# A minibinder against a WYL domain-containing protein

A glutamate stood beside a patch of leucines on the target, a WYL domain-containing protein from Planctomycetota. It offered a binder both a negative charge and a backbone available for hydrogen bonding. The surrounding site also included a polar loop and a C-terminal tail rich in methionine and proline.

Target sequence: MADSIRRILTQAARRSDDLVVQFDYCDAKGQTTRRVVSPIRFVSQDRFLGLCLCREEPRQFYLDRCSNAELLNAADVLMPMPMLATAG

Starting minibinder, 91 residues: SEEEEEALEEAARNFIRRNEGLLERLKEEFKREFEEVRRRGKKLSKLYIHWAVLVEYKKRVPEEYAPYLALILAREVVKWMKENGFELAEN

In silico complex, binder last:
Amino acid sequence: MADSIRRILTQAARRSDDLVVQFDYCDAKGQTTRRVVSPIRFVSQDRFLGLCLCREEPRQFYLDRCSNAELLNAADVLMPMPMLATAG
Amino acid sequence: SEEEEEALEEAARNFIRRNEGLLERLKEEFKREFEEVRRRGKKLSKLYIHWAVLVEYKKRVPEEYAPYLALILAREVVKWMKENGFELAEN
């Protein structure tokens, strides 16, 4: 059974004190970048509000533009874990 | 929209004004955390500061402006730490 972006974001939002979510995001210009996001909530059925940590930007993400989502333990990734140094 | 973003930022700034000493308390908290993380052989990151402030405040203010509040506070903390010689990890 394949995980969906909605299921992963729901889990992230539910445990936002412990988790961040990482995913590829395709912007309106078709450019894909890797994002590390502190989750807040769904704002609609197709949009998710989070704080994009590397870009320091609150952002509403369209779910259908997110791919390769991964739940990450915030404590593991936010205290010099060099693999999180990729632009995202 | 730009007008909505500006209103949310203003709401966040109003929260800070109503809570005298908030930023100074955060600076002291993160100074202590910097020393603790260093004792563990690790390095406090800018990402951690942004995450931690959001986690702390997202249940204390309306969710629509929580990320704006967190950004304003975290940026001020990060700026202060850099100006005072606290080296933060790159992200």
């Amino acid at each position: 059974m394949a995980d969906s972006i909605r299921r992963i974001l729901t889990q992230a939002a539910r445990r936002s004190d412990d988790l961040v979510v990482q995913f590829d995001y395709c912007d309106a210009k078709g450019q894909t970048t890797r994002r590390v996001v502190s989750p807040i909530r769904f704002v609609s059925q197709d949009r998710f509000l989070g704080l994009c940590l590397c870009r320091e930007e609150p952002r509403q993400f369209y779910l259908d533009r997110c791919s390769n989502a991964e739940l990450l333990n915030a404590a593991d990734v936010l205290m010099p874990m060099p693999m999180l140094a990729t632009a995202g | 929209s730009e007008e909505e973003e500006e209103a949310l930022e203003e709401a966040a700034r109003n929260f800070i004004r109503r809570n005298e000493g908030l930023l100074e308390r955060l600076k002291e908290e993160f100074k202590r955390e910097f020393e603790e993380v260093r004792r563990r052989g690790k390095k406090l990151s800018k990402l951690y500061i942004h995450w931690a402030v959001l986690v702390e405040y997202k249940k204390r203010v309306p969710e629509e402006y929580a990320p704006y509040l967190a950004l304003i506070l975290a940026r001020e903390v990060v700026k202060w730490m850099k100006e005072n010689g606290f080296e933060l990890a790159e992200n």

None of these binders was made or assayed, and all structures and outcomes were computed.

That glutamate, target Glu56, initially formed salt bridges with binder Lys46 and Arg75. The binder's third helix laid Leu47, Tyr48, Trp51 and Leu54 across the hydrophobic patch, while its fourth helix covered target Ile40 and Pro58. Each mutant carried one or more swaps in the binder and was compared with its parent, the best design so far, here called the incumbent.

## The hydrophobic patch and its borders

The first mutant, p.Lys43Leu + p.Leu47Met, gave a predicted gain and became the incumbent. In the loop before the binder's third helix, Lys43 had only grazed target Met79 and Pro80, whereas Leu43 rested on Pro82 and made a backbone hydrogen bond with Pro80. Binder Met47 kept the old leucine's partners, target Leu53, Cys54 and Leu78. Binder Ser45 and Trp51 also gained hydrogen bonds to the target backbone. A nonpolar residue at 43 plausibly suited the nonpolar tail, although the two swaps could not be credited separately.

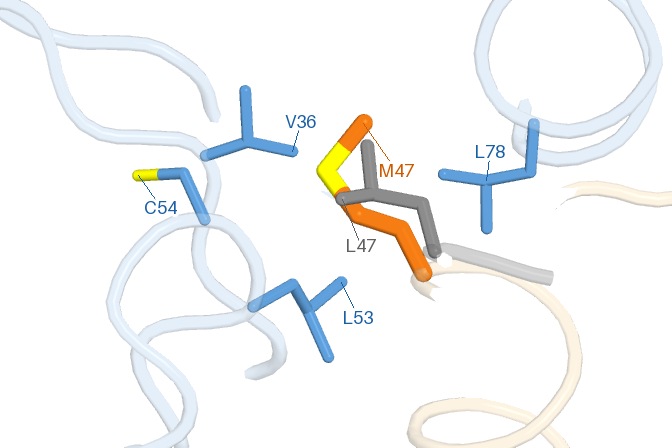
The p.Leu47Met swap, with the old side chain in gray, the new one in orange, and target Val36, Leu53, Cys54 and Leu78 in blue. In every panel, a dashed line is a polar contact in that particular model; only those that persist from model to model count as bonds in the text.

In the fourth helix, p.Leu71Asn was inferior by the score. Leucine had touched target Leu51, Glu56, Glu57 and Pro58, while asparagine made only a hydrogen bond to the Glu56 backbone. That bond may not have repaid the cost of fitting a polar amide, nearly as large as leucine, against a partly nonpolar surface.

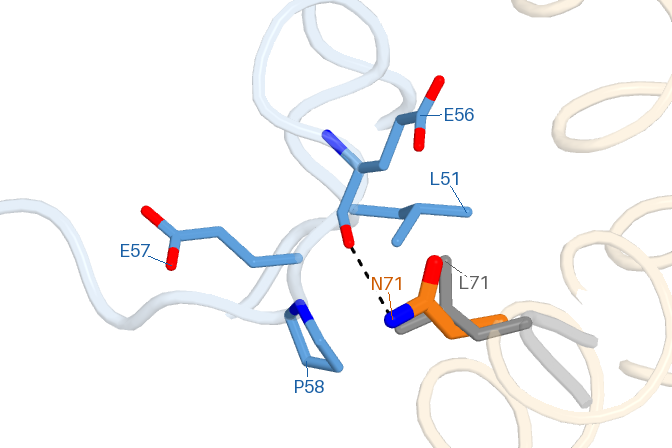
The p.Leu71Asn swap beside target Leu51, Glu56, Glu57 and Pro58.

With p.Tyr57Met, in the third helix, predicted binding was reduced. Neither side chain made a lasting contact with the target, so direct contacts did not explain the loss. The backbone bond between binder Ser45 and target Leu78 disappeared, suggesting an indirect effect.

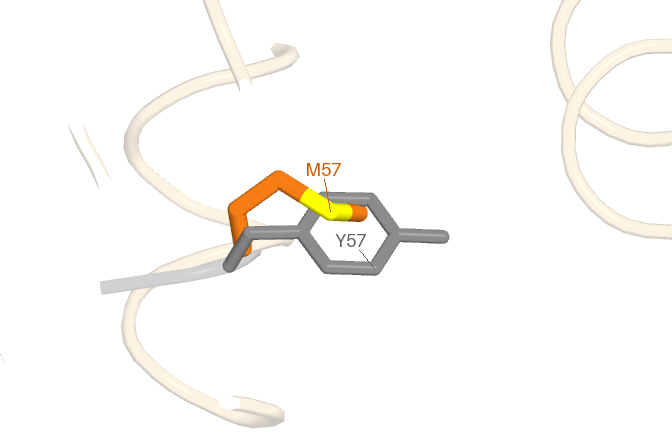
The p.Tyr57Met swap, with no target residue near enough to draw.

The swap p.His50Ala left predicted binding essentially unchanged, and the incumbent stayed. From the third helix, histidine had leaned on target Glu56, while alanine merely brushed Leu51 and Leu53. The histidine's contact apparently contributed little in this background.

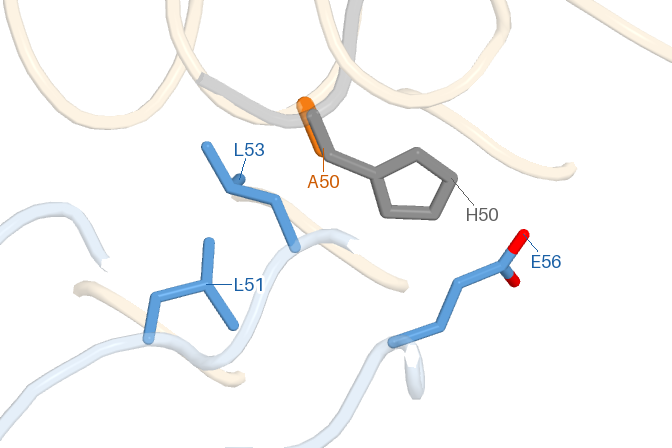
The p.His50Ala swap near target Leu51, Leu53 and Glu56.

The pair p.Arg38Met + p.Lys58His brought a large predicted loss. Binder Arg38, in the second helix, had scarcely reached target Pro82, and binder Lys58, in the third, had hydrogen-bonded to target Ser16. The mutant could not be placed reliably on the target, leaving no new contacts to interpret. Removal of the lysine's bond was one possible cause.

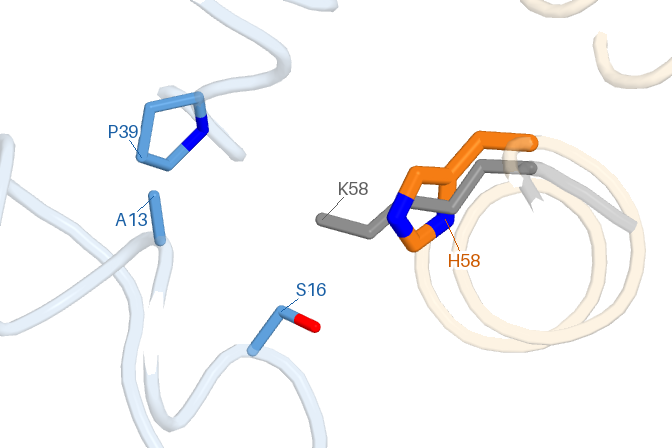
The p.Lys58His swap with target Ala13, Ser16 and Pro39.

Mutant p.Met47Phe was far inferior by the score. The ring retained methionine's contacts with target Leu53, Cys54 and Leu78 and added Val36. However, binder Val37 and Lys42 lost target Met79, and binder Leu43 lost its backbone bond to target Pro80. A rigid ring probably fitted this patch less easily than an aliphatic chain, disturbing the neighboring hold on the tail.

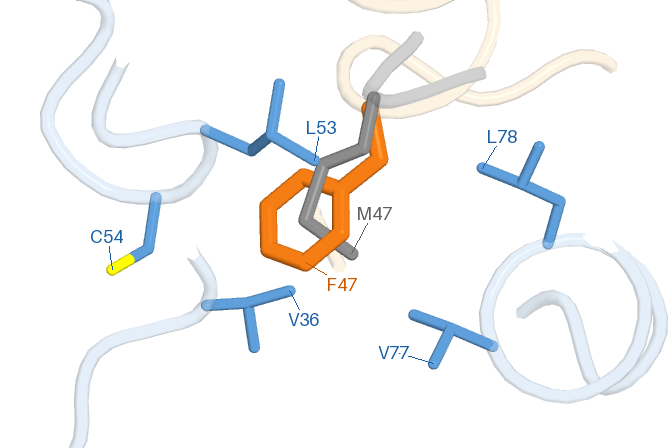
The p.Met47Phe swap among target Val36, Leu53, Cys54, Val77 and Leu78.

A predicted loss followed p.Leu44Tyr, in the binder's loop. Both leucine and tyrosine lay against target Met79, and binder Pro67 even gained a contact with target Leu51. The contacts offered no clear reason for the result.

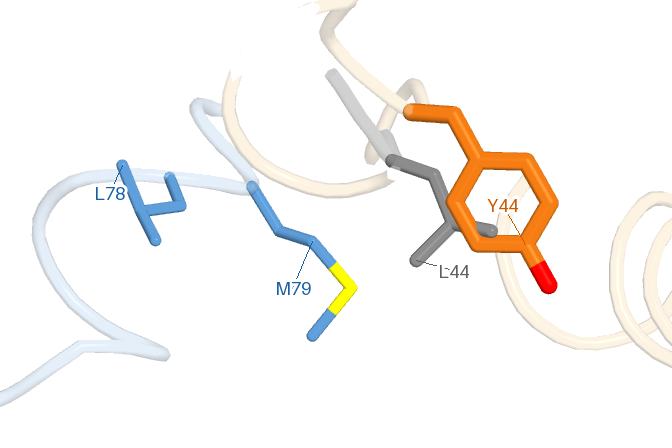
The p.Leu44Tyr swap beside target Leu78 and Met79.

## The strand bearing target Glu56

At the start of the third helix, p.Lys46Arg improved predicted binding and was carried forward. Although Lys46 had paired with target Glu56 in the starting model, it had no steady partner in the incumbent. Arginine formed that salt bridge again, perhaps because its longer reach and broad guanidinium group met the carboxylate more readily.

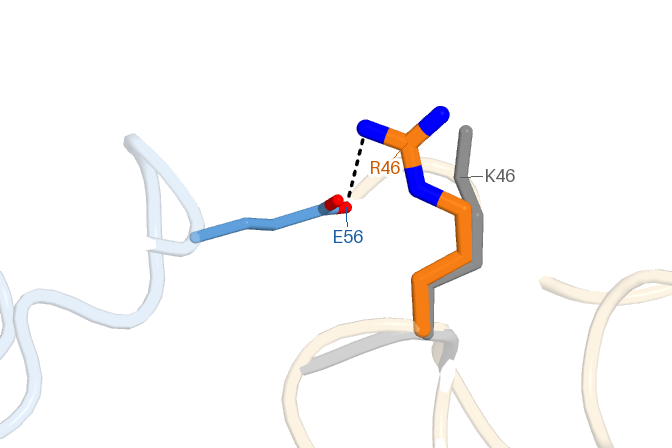
The p.Lys46Arg swap with target Glu56.

Mutant p.Leu71Ala was superior by the score and became the incumbent. Of leucine's target partners, Leu51, Glu56, Glu57 and Pro58, alanine kept only Pro58. Contacts along the tail also rearranged: binder Val37 and Lys42 moved from target Met79 to Pro80, binder Leu43 gave up its bond to Pro80, and binder Gly41 gained a backbone hydrogen bond with target Met83. A smaller side chain may have let the whole interface settle more favorably, despite touching less of the target itself.

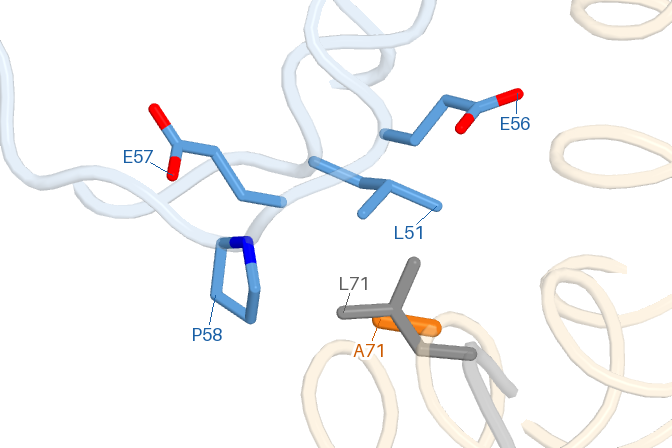
The p.Leu71Ala swap facing target Leu51, Glu56, Glu57 and Pro58.

## The target's tail and the adjoining surface

Predicted binding was sharply reduced by p.Tyr48Asp + p.Arg75Trp. Binder Tyr48 had covered target Leu78 and Met79. Aspartate touched Met79 and bonded to its backbone but lost Leu78. At binder position 75, tryptophan stayed against target Glu56 without arginine's hydrogen bond to the backbone. The binder shifted, losing tail contacts and bringing its Glu9 near the like charge of target Glu57. Either a carboxylate on the hydrophobic patch or the missing bond could have contributed.

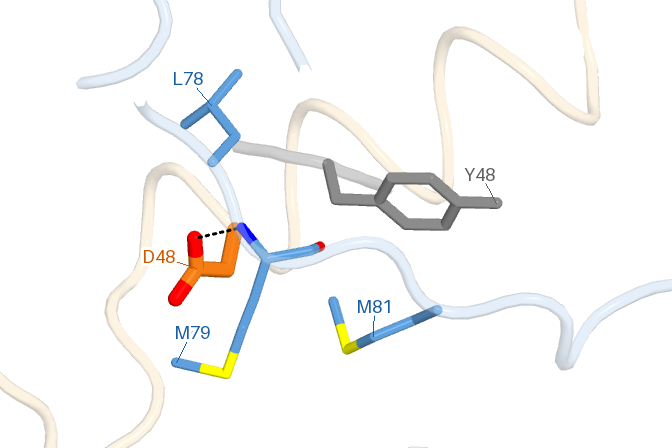
The p.Tyr48Asp swap near target Leu78, Met79 and Met81.

For p.Leu43Lys + p.Met47Glu, the predicted loss was large. In the incumbent, Leu43 now made a backbone bond with target Met81 and lay against Met83, but lysine only skimmed Pro80. Binder Met47 had contacted target Val36, Leu53, Cys54 and Leu78, of which glutamate retained just Leu53. Both swaps placed charge against nonpolar surfaces, where shedding water was probably costly.

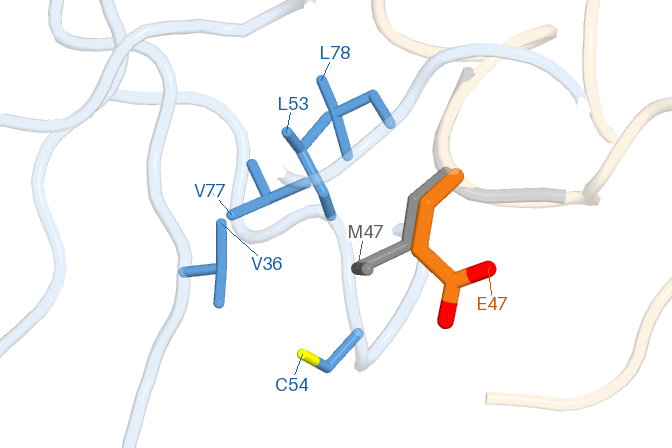
The p.Met47Glu swap among target Val36, Leu53, Cys54, Val77 and Leu78.

The combination p.Leu43Lys + p.Arg75Tyr proved far inferior by the score. Binder Lys43 again lacked leucine's backbone bond and made only glancing contact with the tail. Binder Tyr75 kept neither arginine's packing nor its hydrogen bond at target Glu56. Two separate attachments thus loosened together, and their shares of the loss were unresolved.

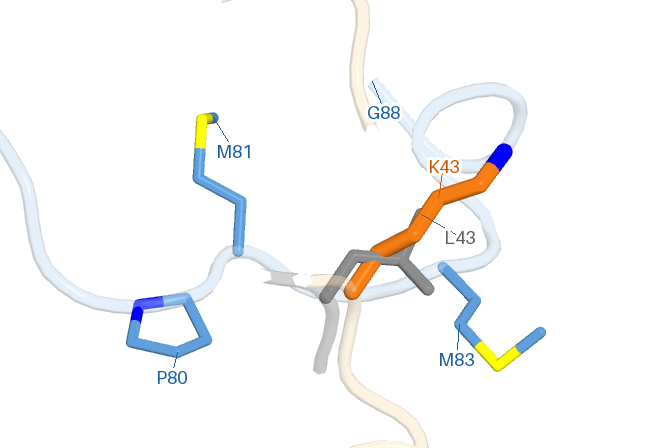
The p.Leu43Lys swap with target Pro80, Met81, Met83 and Gly88.

On its own, p.Tyr48His greatly reduced predicted binding. Where tyrosine had spanned target Leu78 and Met79, histidine hardly reached Leu78, and binder Trp51 lost Met79 as well. The smaller, more polar ring seemed unable to supply the hydrophobic cover needed here, in keeping with the earlier aspartate mutant.

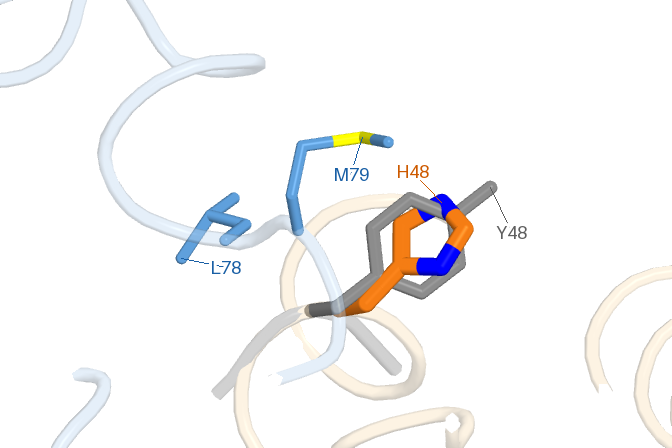
The p.Tyr48His swap beside target Leu78 and Met79.

## The target's sheet and polar loop

No appreciable change in predicted binding came from p.Ala71Ser, and alanine was retained. Serine preserved the contact with target Pro58 and added a hydrogen bond to the Glu56 backbone, while binder Tyr48 and Trp51 lost target Met79. Set beside leucine and asparagine, this suggested that small size mattered more at 71 than polarity.

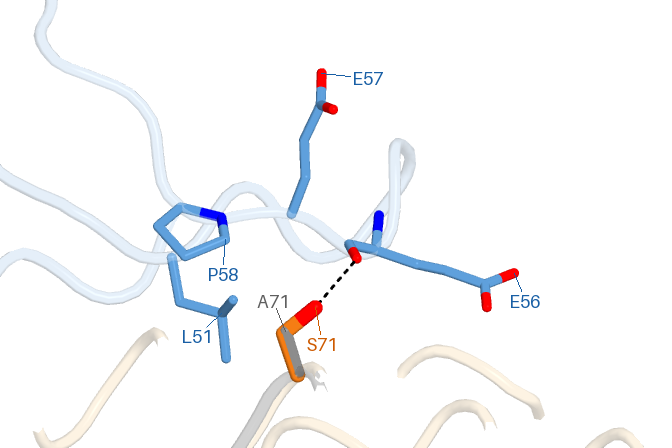
The p.Ala71Ser swap near target Leu51, Glu56, Glu57 and Pro58.

Mutant p.Glu63Phe + p.Glu87Asp showed a large predicted loss. In the binder's fourth helix, Phe63 extended glutamate's contact with target Ile40 to Arg41 and Leu49. Binder loop position 87 had no lasting target contact in either form. Meanwhile, binder Val37 and Lys42 left target Pro80, and binder Gly41 lost its bond to target Met83. This rearrangement may have outweighed the added packing, though neither swap was isolated.

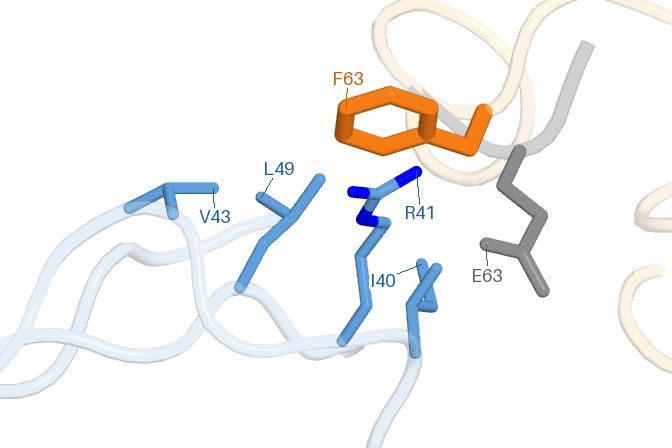
The p.Glu63Phe swap with target Ile40, Arg41, Val43 and Leu49.

With p.Lys58Met + p.Ala89Leu, predicted binding was much reduced. Binder Lys58 had hydrogen-bonded to target Ser16 and the Ala13 backbone while lying along Ser16 and Ile40. Methionine kept only Ile40. Near the binder's C terminus, Leu89 barely met target Met81, against which alanine had rested. The missing amino group was a likely cause, since methionine could imitate lysine's shape but could not donate its hydrogen bonds.

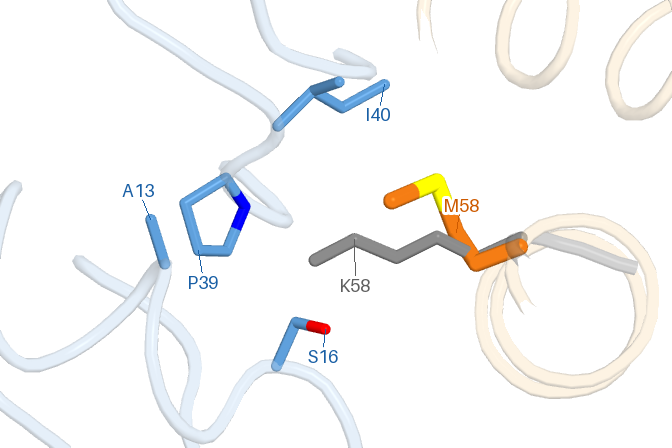
The p.Lys58Met swap near target Ala13, Ser16, Pro39 and Ile40.

## The loops flanking the site

The loop mutant p.Leu43Glu + p.Ser45Phe was far inferior by the score. Glutamate lost leucine's hold on target Met81 and Met83 entirely. Phenylalanine settled on target Leu78 and Pro80, where serine had only grazed Leu78, but binder Val37 and Lys42 lost tail contacts. Charge at 43 again looked unsuitable, although the new ring might also have displaced the tail.

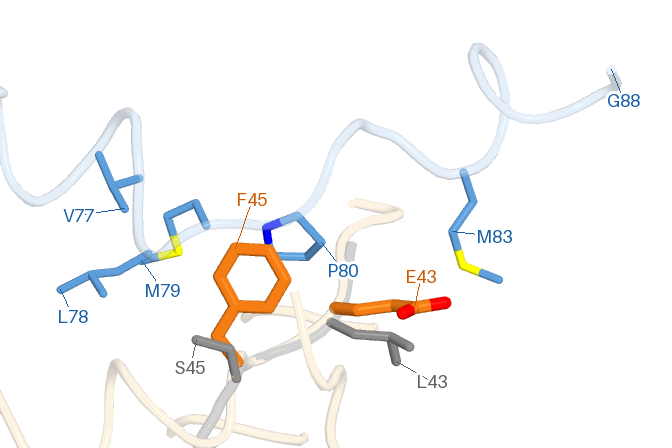
The p.Leu43Glu + p.Ser45Phe swaps with target Val77, Leu78, Met79, Pro80 and Met83.

The single swap p.Lys58Leu produced a large predicted loss. Leucine found no steady partner, forfeiting lysine's bonds to target Ala13 and Ser16 and its contact with Ile40. This isolated position 58 and supported the inference from the histidine and methionine mutants that the site favored a long chain ending in a hydrogen-bond donor.

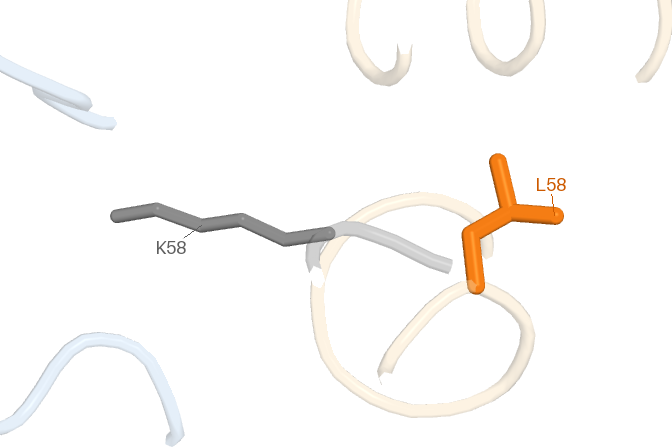
The p.Lys58Leu swap, with the old binder laid onto the new pose and no target residue near enough to draw.

Predicted binding stayed about level with p.Leu43Met, and the incumbent was kept. Methionine exchanged leucine's backbone bond with target Met81 for one with Pro80, and lay against Pro82 instead of Met83. The tail apparently accepted either arrangement when offered a nonpolar side chain.

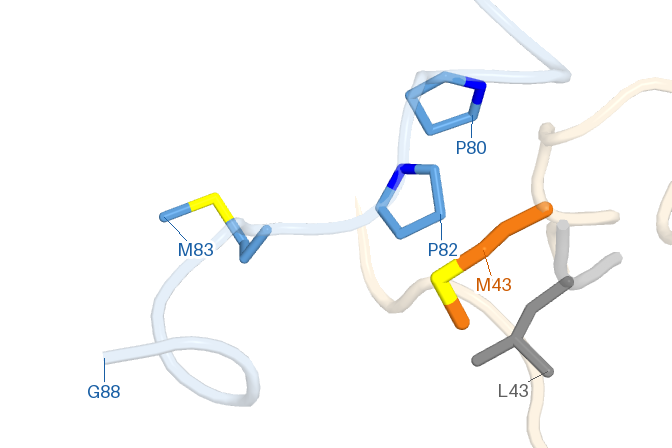
The p.Leu43Met swap beside target Pro80, Pro82, Met83 and Gly88.

## The whole interface

The best design overall was p.Lys43Leu + p.Lys46Arg + p.Leu47Met + p.Leu71Ala. It was far superior to the start by the score, and its interface was modelled with confidence.

Final sequence: SEEEEEALEEAARNFIRRNEGLLERLKEEFKREFEEVRRRGKLLSRMYIHWAVLVEYKKRVPEEYAPYLAAILAREVVKWMKENGFELAEN

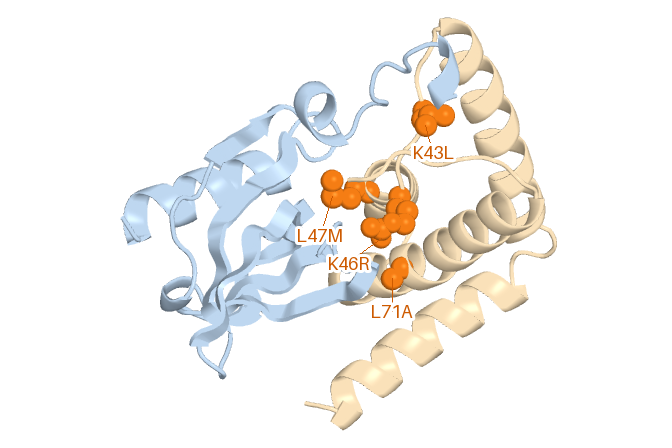
The final complex, with the target in pale blue, the binder in pale orange and the side chains that differ from the start as orange spheres.

The predictions favored a binder with a hydrophobic center: flexible Met47 against target Val36, Leu53, Cys54 and Leu78, and the broad ring of Tyr48 over target Leu78 and Met79. Binder Trp51 and Leu54 completed this surface but were never varied. Along the target's tail, the preference was for leucine or methionine at binder position 43, in a loop making backbone hydrogen bonds.

At the polar edges, the predictions favored long basic side chains, with binder Lys58 reaching target Ala13 and Ser16, and binder Arg46 pairing with target Glu56. Binder Arg75 also engaged that glutamate, although it was only ever replaced alongside another swap. Binder position 71 did best when small, as alanine or serine, and position 50 tolerated alanine.

The changes to avoid, by these predictions, were a nonpolar residue at 58, a smaller polar one at 48, phenylalanine at 47 and, less severely, tyrosine at 44 or methionine at 57. Paired swaps also argued against charge at 43 or 47. Extra local packing from an aromatic ring brought no predicted gain in any mutant that lost part of its hold on the tail.